A binder for this ArsR/SmtB family transcription factor from Paracoccus faces a mixed surface. Leucine, methionine and aromatic side chains invite nonpolar packing, while the charged and polar groups around them are costly to strip of water unless they find a partner.

Target: MSGSEGIARFSLGALLFGRMSPAGLDIPTAQADPAARSAAIEEAANIFKTLGHEGRLLILCHLAQGERSVGELEGMLDARQSAVSQQLARLRIEGLVTARRDGKTIYYSLRDPRIGELLMCYARIFGNSQDRPA

Starting binder: PSPLERRRTRNVAFGGLNAKNFETRLEAGDVEGLEDKIRRHLRNVDANIREDPSEDYKEVRRKARRVLRRL

Computed backbone of the complex, before any changes:
């Protein structure tokens, strides 16, 4: 059964489960152990589930551009502080953002650099489509 | 929120991300085709400004223009 045409062209399994022989790529080798691959897939699914909320996605897009306070995010999103704080708390629990205190202000930034890379990849592939009027 | 407000909020967030992507490429020396991509982005942002004049869109434009000047 070698003929799964869509998968065979790009072989998602080989990419994710360590049979690629890539120049300079190291990712699949670390994931060769079946238990580690299962945990990695579950983590990836959780990341995409977290990104699948518009409010959280927009917050992450701004944080990919730089550190922001809750007040700055409120202004950028035209949203109430409680709604932004609720989504930031969710993102912090998921380990995607971190906070630092500077005086009386709390600033958030991306903790997981993979989120920044994922968002920039999305913007590169689909960004001009998202900018089009009507 | 209104459909127009939702569209602006989405476009501004991703437009800023586009500008960050351009900047990252420039800093890495990955400039093949970059100018064309920035100019296409700016055309889209200018179209958005014509339909919805907003300081948020103008800031997205400024960020992308800043990268273009460094090319």
């Amino acid at each position: 059964m070698s003929g799964s045409e869509g998968i065979a062209r790009f072989s998602l399994g080989a990419l994710l489960f360590g049979r690629m022989s890539p120049a300079g790529l190291d990712i699949p080798t670390a994931q060769a152990d079946p238990a580690a691959r299962s945990a990695a897939i579950e983590e990836a699914a959780n990341i995409f589930k977290t990104l699948g909320h518009e409010g959280r996605l927009l917050i992450l897009c701004h944080l990919a551009q730089g550190e922001r306070s809750v007040g700055e995010l409120e202004g950028m999103l035209d949203a109430r502080q409680s709604a932004v704080s609720q989504q930031l708390a969710r993102l912090r629990i998921e380990g995607l953002v971190t906070a630092r205190r500077d005086g009386k202000t709390i600033y958030y930034s991306l903790r997981d650099p993979r989120i920044g890379e994922l968002l920039m990849c999305y913007a590169r592939i689909f960004g001009n489509s998202q900018d089009r009027p009507a | 929120p209104s459909p127009l407000e939702r569209r602006r909020t989405r476009n501004v967030a991703f437009g800023g991300l586009n500008a960050k992507n351009f900047e990252t490429r420039l800093e890495a020396g990955d400039v093949e085709g970059l100018e064309d991509k920035i100019r296409r982005h700016l055309r889209n942002v200018d179209a958005n400004i014509r339909e919805d004049p907003s300081e948020d869109y103008k800031e997205v434009r400024r960020k992308a223009r800043r990268v273009l000047r460094r090319l």

All structures and binding effects here come from computational prediction, not from experiment. Each design edits the reference, meaning the best binder so far, and is compared with it.

## Design 1

Problem: What does F14->Y/E51->D do to the starting binder?

Solution: It is predicted to impair binding. Binder F14, on helix 1, packs against target L57, C61 and Y122, while E51 only grazes target P133. Tyrosine may bring a hydroxyl into a nonpolar patch, but the design has no reliable pose in which to check this.

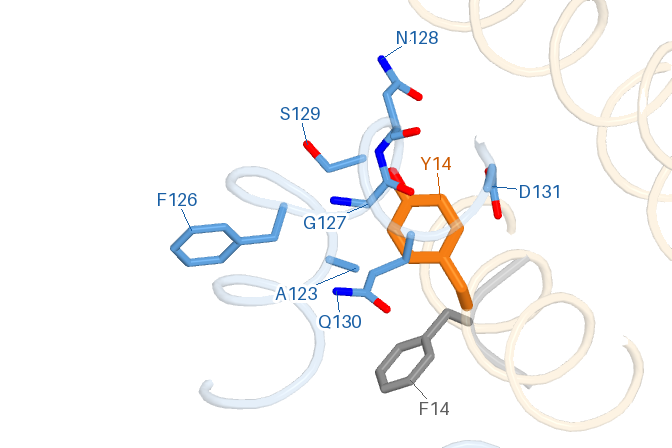
F14->Y overlaid on the reference pose, with the old side chain gray, the new one orange and target residues, including A123, F126 and Q130, blue. These views use one predicted model apiece and draw its polar contacts as dashes; only those that persist from model to model count as bonds in the text.

## Design 2

Problem: How does F14->Y/A47->S/E51->D fare?

Solution: It scores below the reference. The added edit puts a hydroxyl on helix 2, where binder A47 rests against target P133. It does not rescue the other two edits, and the pose is again uncertain.

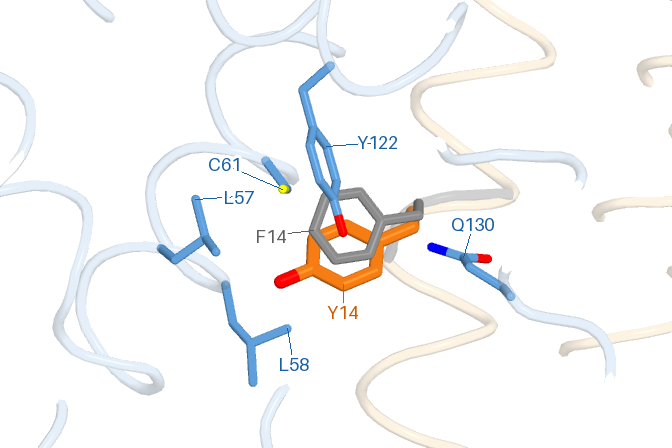
F14->Y with target L57, L58, C61 and Y122.

## Design 3

Problem: What follows from R7->Q/F14->Y/N44->D?

Solution: The combination is computed to be unfavorable, with no dependable pose. Binder R7 only brushes the target's tail, but N44 lies against target D131, which an aspartate could repel. The recurring F14->Y is also suspect, though it is never tested alone.

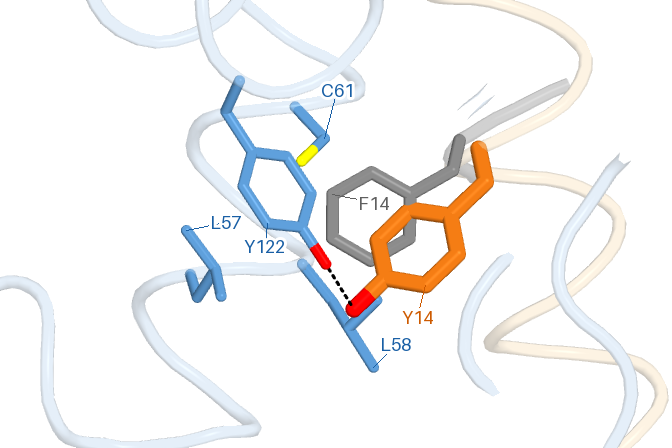
F14->Y beside target L57, C61 and Y122.

## Design 4

Problem: What is the effect of R7->Q/N18->D?

Solution: This design is predicted to bind more weakly, and its placement is unresolved. Binder N18 lightly touches target A123, G127 and N128, which offer no positive charge to an aspartate. That mismatch or the loss of R7 could be responsible.

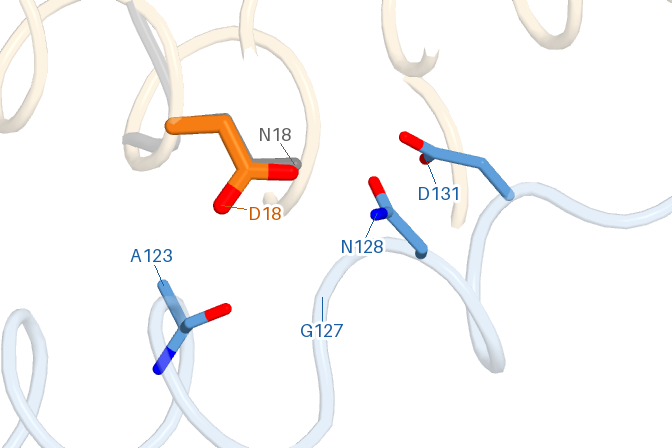
N18->D overlaid on the reference pose near target A123, G127 and N128.

## Design 5

Problem: How does A13->S/N21->E/H41->Q compare?

Solution: It scores below the reference. Binder A13 packs against target H62, and its backbone hydrogen-bonds to target Q65. N21 and H41 make only glancing contact. Added polarity may be unwelcome along helix 1, but without a trustworthy pose the cause stays open.

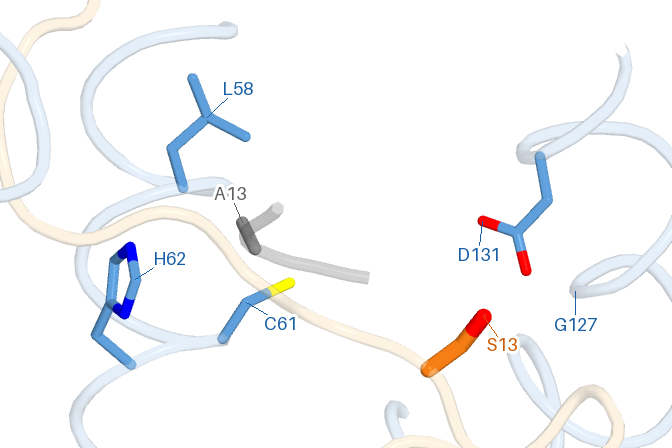
A13->S overlaid on the reference pose with target L58, C61 and H62.

## Design 6

Problem: What does N21->Y do?

Solution: It is predicted to improve binding greatly. Where asparagine skimmed target M120 and R124, tyrosine packs against target A123 and R124. A broad ring plausibly suits alanine's methyl group and arginine's long stem.

Elsewhere, binder A13 gains target L58, F14 gains target Q130 and L17 gains target Y122, although the backbone bond from A13 to target Q65 is lost. This design becomes the reference.

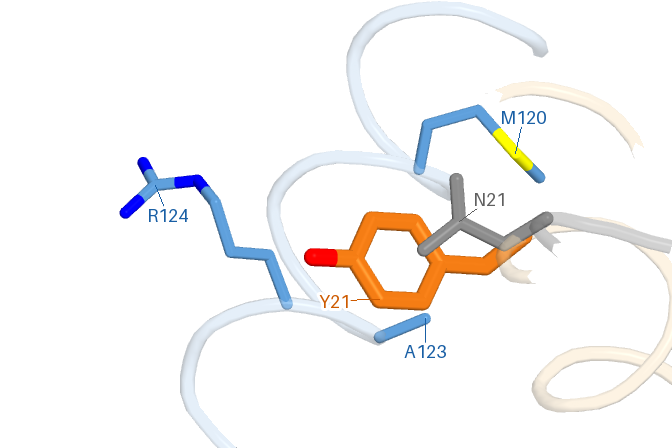
N21->Y with target M120, A123 and R124.

## Design 7

Problem: What happens with L17->F?

Solution: The edit is computed to be strongly unfavorable. Binder L17 nestles among target C61, L119, M120, Y122 and A123, whereas phenylalanine yields no reliable pose. Both are hydrophobic, so the likely difficulty is the shape of the larger, rigid ring.

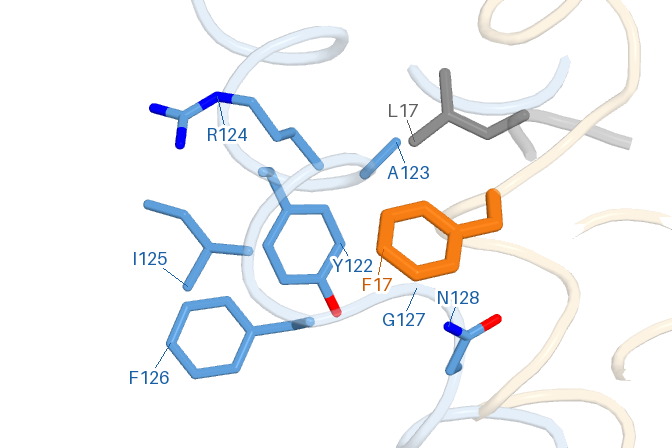
L17->F overlaid on the reference pose near target Y122, A123 and F126.

## Design 8

Problem: How does N18->F/A47->S fare?

Solution: The pair is predicted to improve binding. Binder F18 gives up asparagine's hydrogen bond to the backbone of target G127 and packs on both A123 and G127, small residues that plausibly leave room for a ring. S47 no longer holds contact with target P133.

The pose shifts: binder K20 reaches target Q65, while R7 leaves target A134 and F14 leaves target Q130. Neither edit is isolated, and both enter the reference.

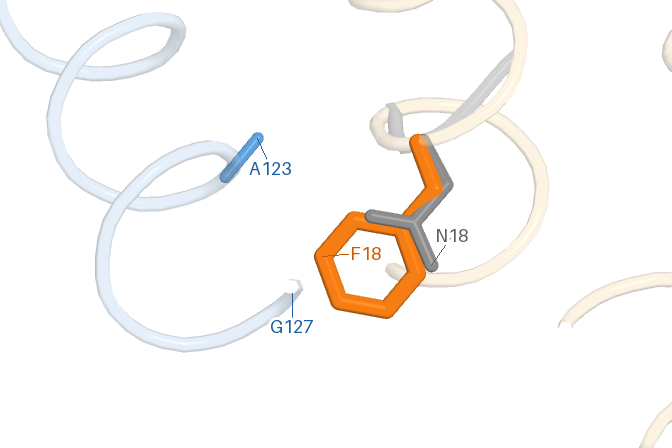
N18->F with target A123 and G127, the old binder overlaid on the new pose.

## Design 9

Problem: What comes of A13->I/L17->I/K63->Y?

Solution: It scores far below the reference, with no settled pose. Branched isoleucines may fit poorly where binder A13 meets target L58 and H62 and where L17 meets target L119, M120 and A123. Replacing K63 on helix 3 removes a like charge near target R68, but also the lysine that hydrogen-bonds to target Q65.

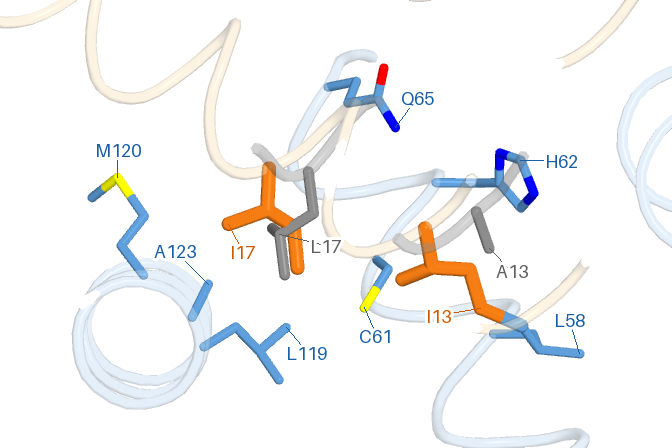
L17->I and A13->I among target L58, H62, L119 and M120.

## Design 10

Problem: What does R10->E/L17->G/F18->L do?

Solution: It is predicted to impair binding severely, and no clear pose emerges. Glutamate replaces binder R10's salt bridge to target E54 with potential repulsion. Glycine removes the side chain at 17 and tends to destabilize helices, while leucine removes the ring lying on target A123 and G127. Any of these could contribute.

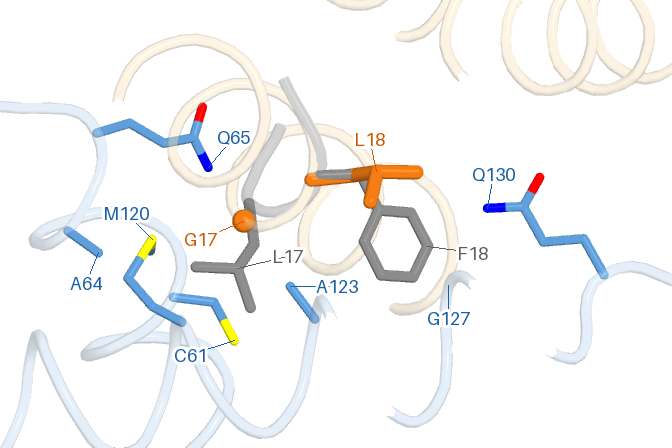
L17->G and F18->L overlaid on the reference pose with target M120, A123 and G127.

## Design 11

Problem: How does E5->D/A13->M/E32->K compare?

Solution: It is computed to be highly unfavorable, leaving the pose in doubt. Binder position 5 stays negative near target D78, and loop residue E32 only grazes target I7. Methionine may crowd target L58 and H62, where alanine fits.

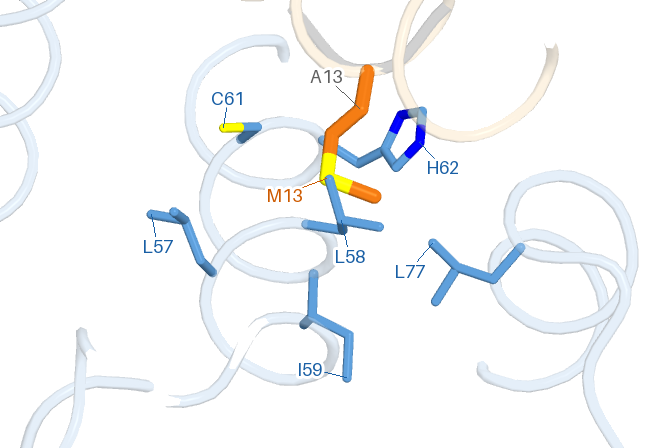
A13->M overlaid on the reference pose beside target L58, C61 and H62.

## Design 12

Problem: What is the effect of K37->Q?

Solution: Predicted binding is essentially unchanged. On binder helix 2, glutamine hydrogen-bonds to target N128 just as lysine does, suggesting that the charge is dispensable. The reference keeps K37.

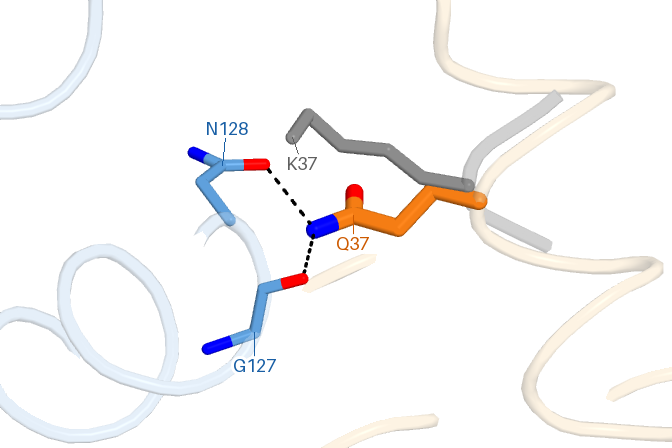
K37->Q with target G127 and N128.

## Design 13

Problem: What follows from Y21->M/R40->E?

Solution: This design is predicted to bind far more weakly. Methionine keeps target A123 and R124 but loses tyrosine's contact with target M120. Binder position 40 swaps a salt bridge to target D131 for one to target R132, and F14 loses target L57 and L58. Weaker nonpolar packing is a plausible cause, though either edit could bring it about.

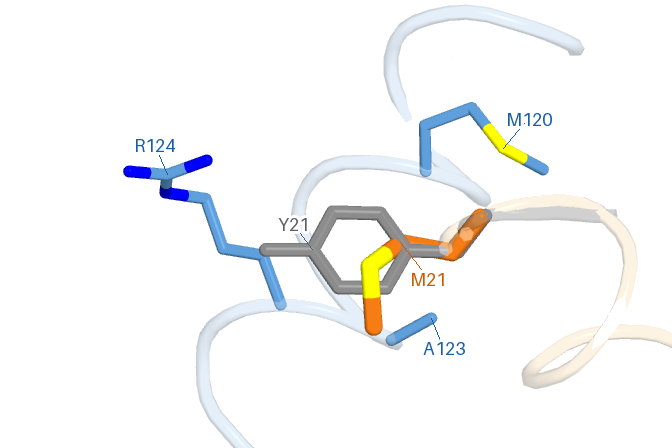
Y21->M against target M120, A123 and R124.

## Design 14

Problem: How does L4->R/E5->R/A19->V fare?

Solution: It scores above the reference. Binder E5 sits near the like charge of target D78, whereas R5 packs against it and forms a salt bridge. Positions 4 and 19 have no lasting target contact before or after, so the charge reversal is the likeliest explanation, though it is not isolated.

Binder L17 loses target A123, and K63 loses its bond to target Q65. All three edits are carried forward.

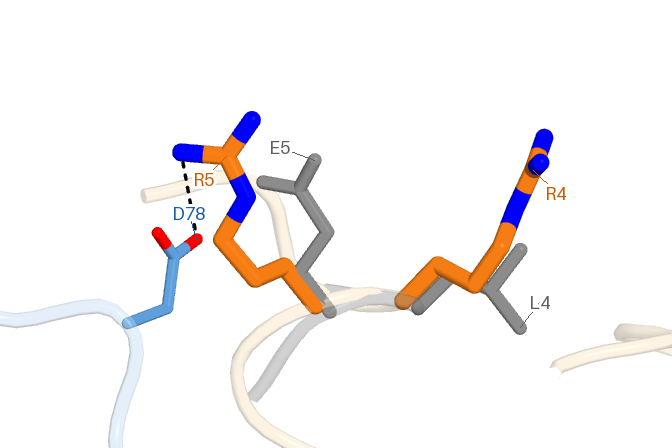
E5->R and L4->R with target D78.

## Design 15

Problem: What does A13->R/K20->M/R40->Y do?

Solution: The combination is computed to be very unfavorable and has no convincing pose. Arginine brings bulk and charge to binder A13's place against target L58 and H62, which may be too tight for it. Methionine removes the charge of K20, which lies along target Q65 and M120. R40 has no steady target contact in this reference.

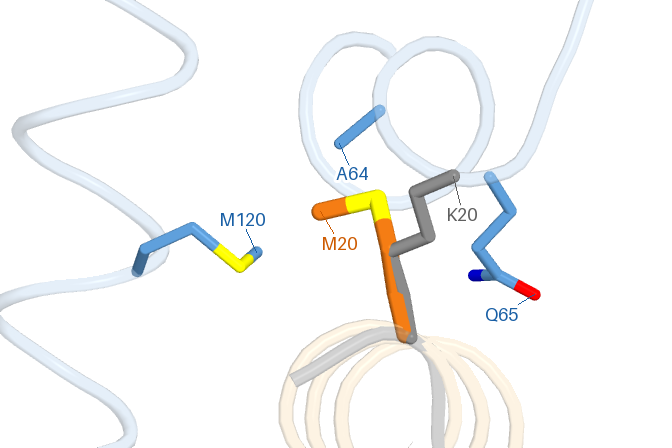
K20->M overlaid on the reference pose near target A64, Q65 and M120.

## Design 16

Problem: What happens with L17->I/D56->E?

Solution: The pair is predicted to impair binding. Isoleucine keeps target L119 but trades M120 for C61. Binder A13 loses target L58, K20 loses target Q65, and position 56 loses its faint touch on target G75. Branching nearer the backbone at 17 may unsettle neighboring contacts, although a role for D56->E cannot be excluded.

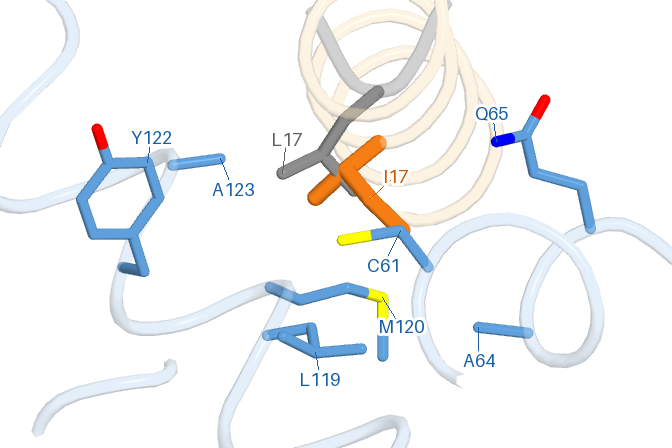
L17->I among target C61, L119 and M120.

## Design 17

Problem: How does L17->A/N44->L compare?

Solution: It scores far below the reference, and its pose is unreliable. Alanine is probably too short to replace leucine against target L119 and M120. At binder position 44, leucine's side chain cannot reproduce asparagine's hydrogen bond to the backbone of target D131.

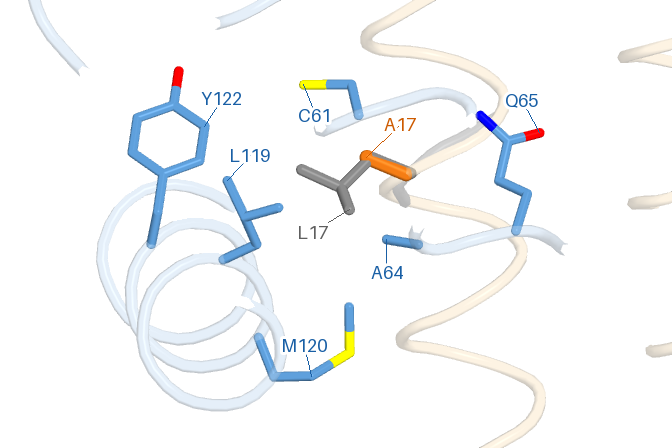
L17->A overlaid on the reference pose with target C61, L119 and M120.

## Design 18

Problem: What does L17->F do in the present reference?

Solution: It is predicted to bind much more weakly. This time a pose is available: the ring keeps target L119 and M120 and adds A64, while binder K20 loses target M120. These contacts do not explain so large a drop, though a poor fit of shape would agree with the other replacements at 17.

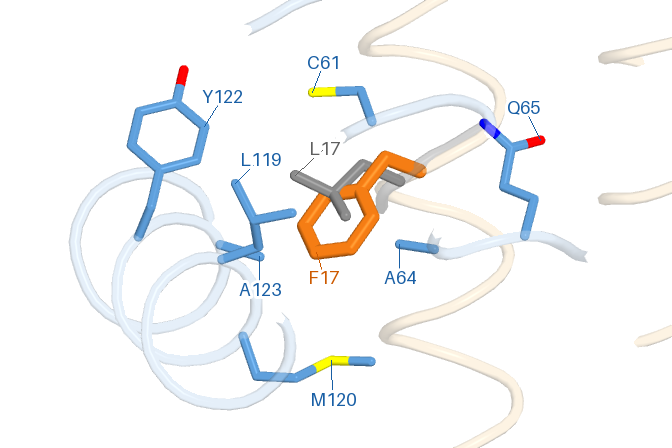
L17->F with target A64, L119 and M120.

## The resulting binder

Design 14 is the best overall. It carries L4->R/E5->R/N18->F/A19->V/N21->Y/A47->S, scores far above the start and has a confidently predicted interface.

Final binder: PSPRRRRRTRNVAFGGLFVKYFETRLEAGDVEGLEDKIRRHLRNVDSNIREDPSEDYKEVRRKARRVLRRL

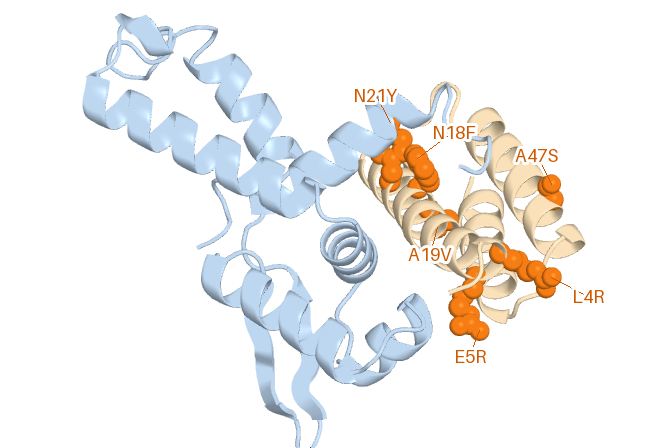
The final complex, with the target pale blue, the binder pale orange and side chains that differ from the start as orange spheres.

## What this target wants

The predictions favor an interface carried by binder helix 1. The clearest evidence supports tyrosine at 21, against target M120, A123 and R124, and leucine at 17, against target L119 and M120. Combined edits also point to a small alanine at 13 beside target L58 and H62, phenylalanine at 14 against target L57, L58, C61 and Y122, and phenylalanine at 18 over target A123 and G127.

Around this core, the favored design pairs binder R5 with target D78 and R10 with target E54, and rests T9 on target L77 and K20 on target Q65 and M120. Helix 2 supplies hydrogen bonds, from lysine or glutamine at 37 to target N128 and from N44 to the backbone of target D131.

The predictions argue most directly against phenylalanine at 17. Other replacements there, larger residues at 13, tyrosine at 14 and acidic residues at 10, 18 or 21 also look unpromising, though each is seen only alongside other edits.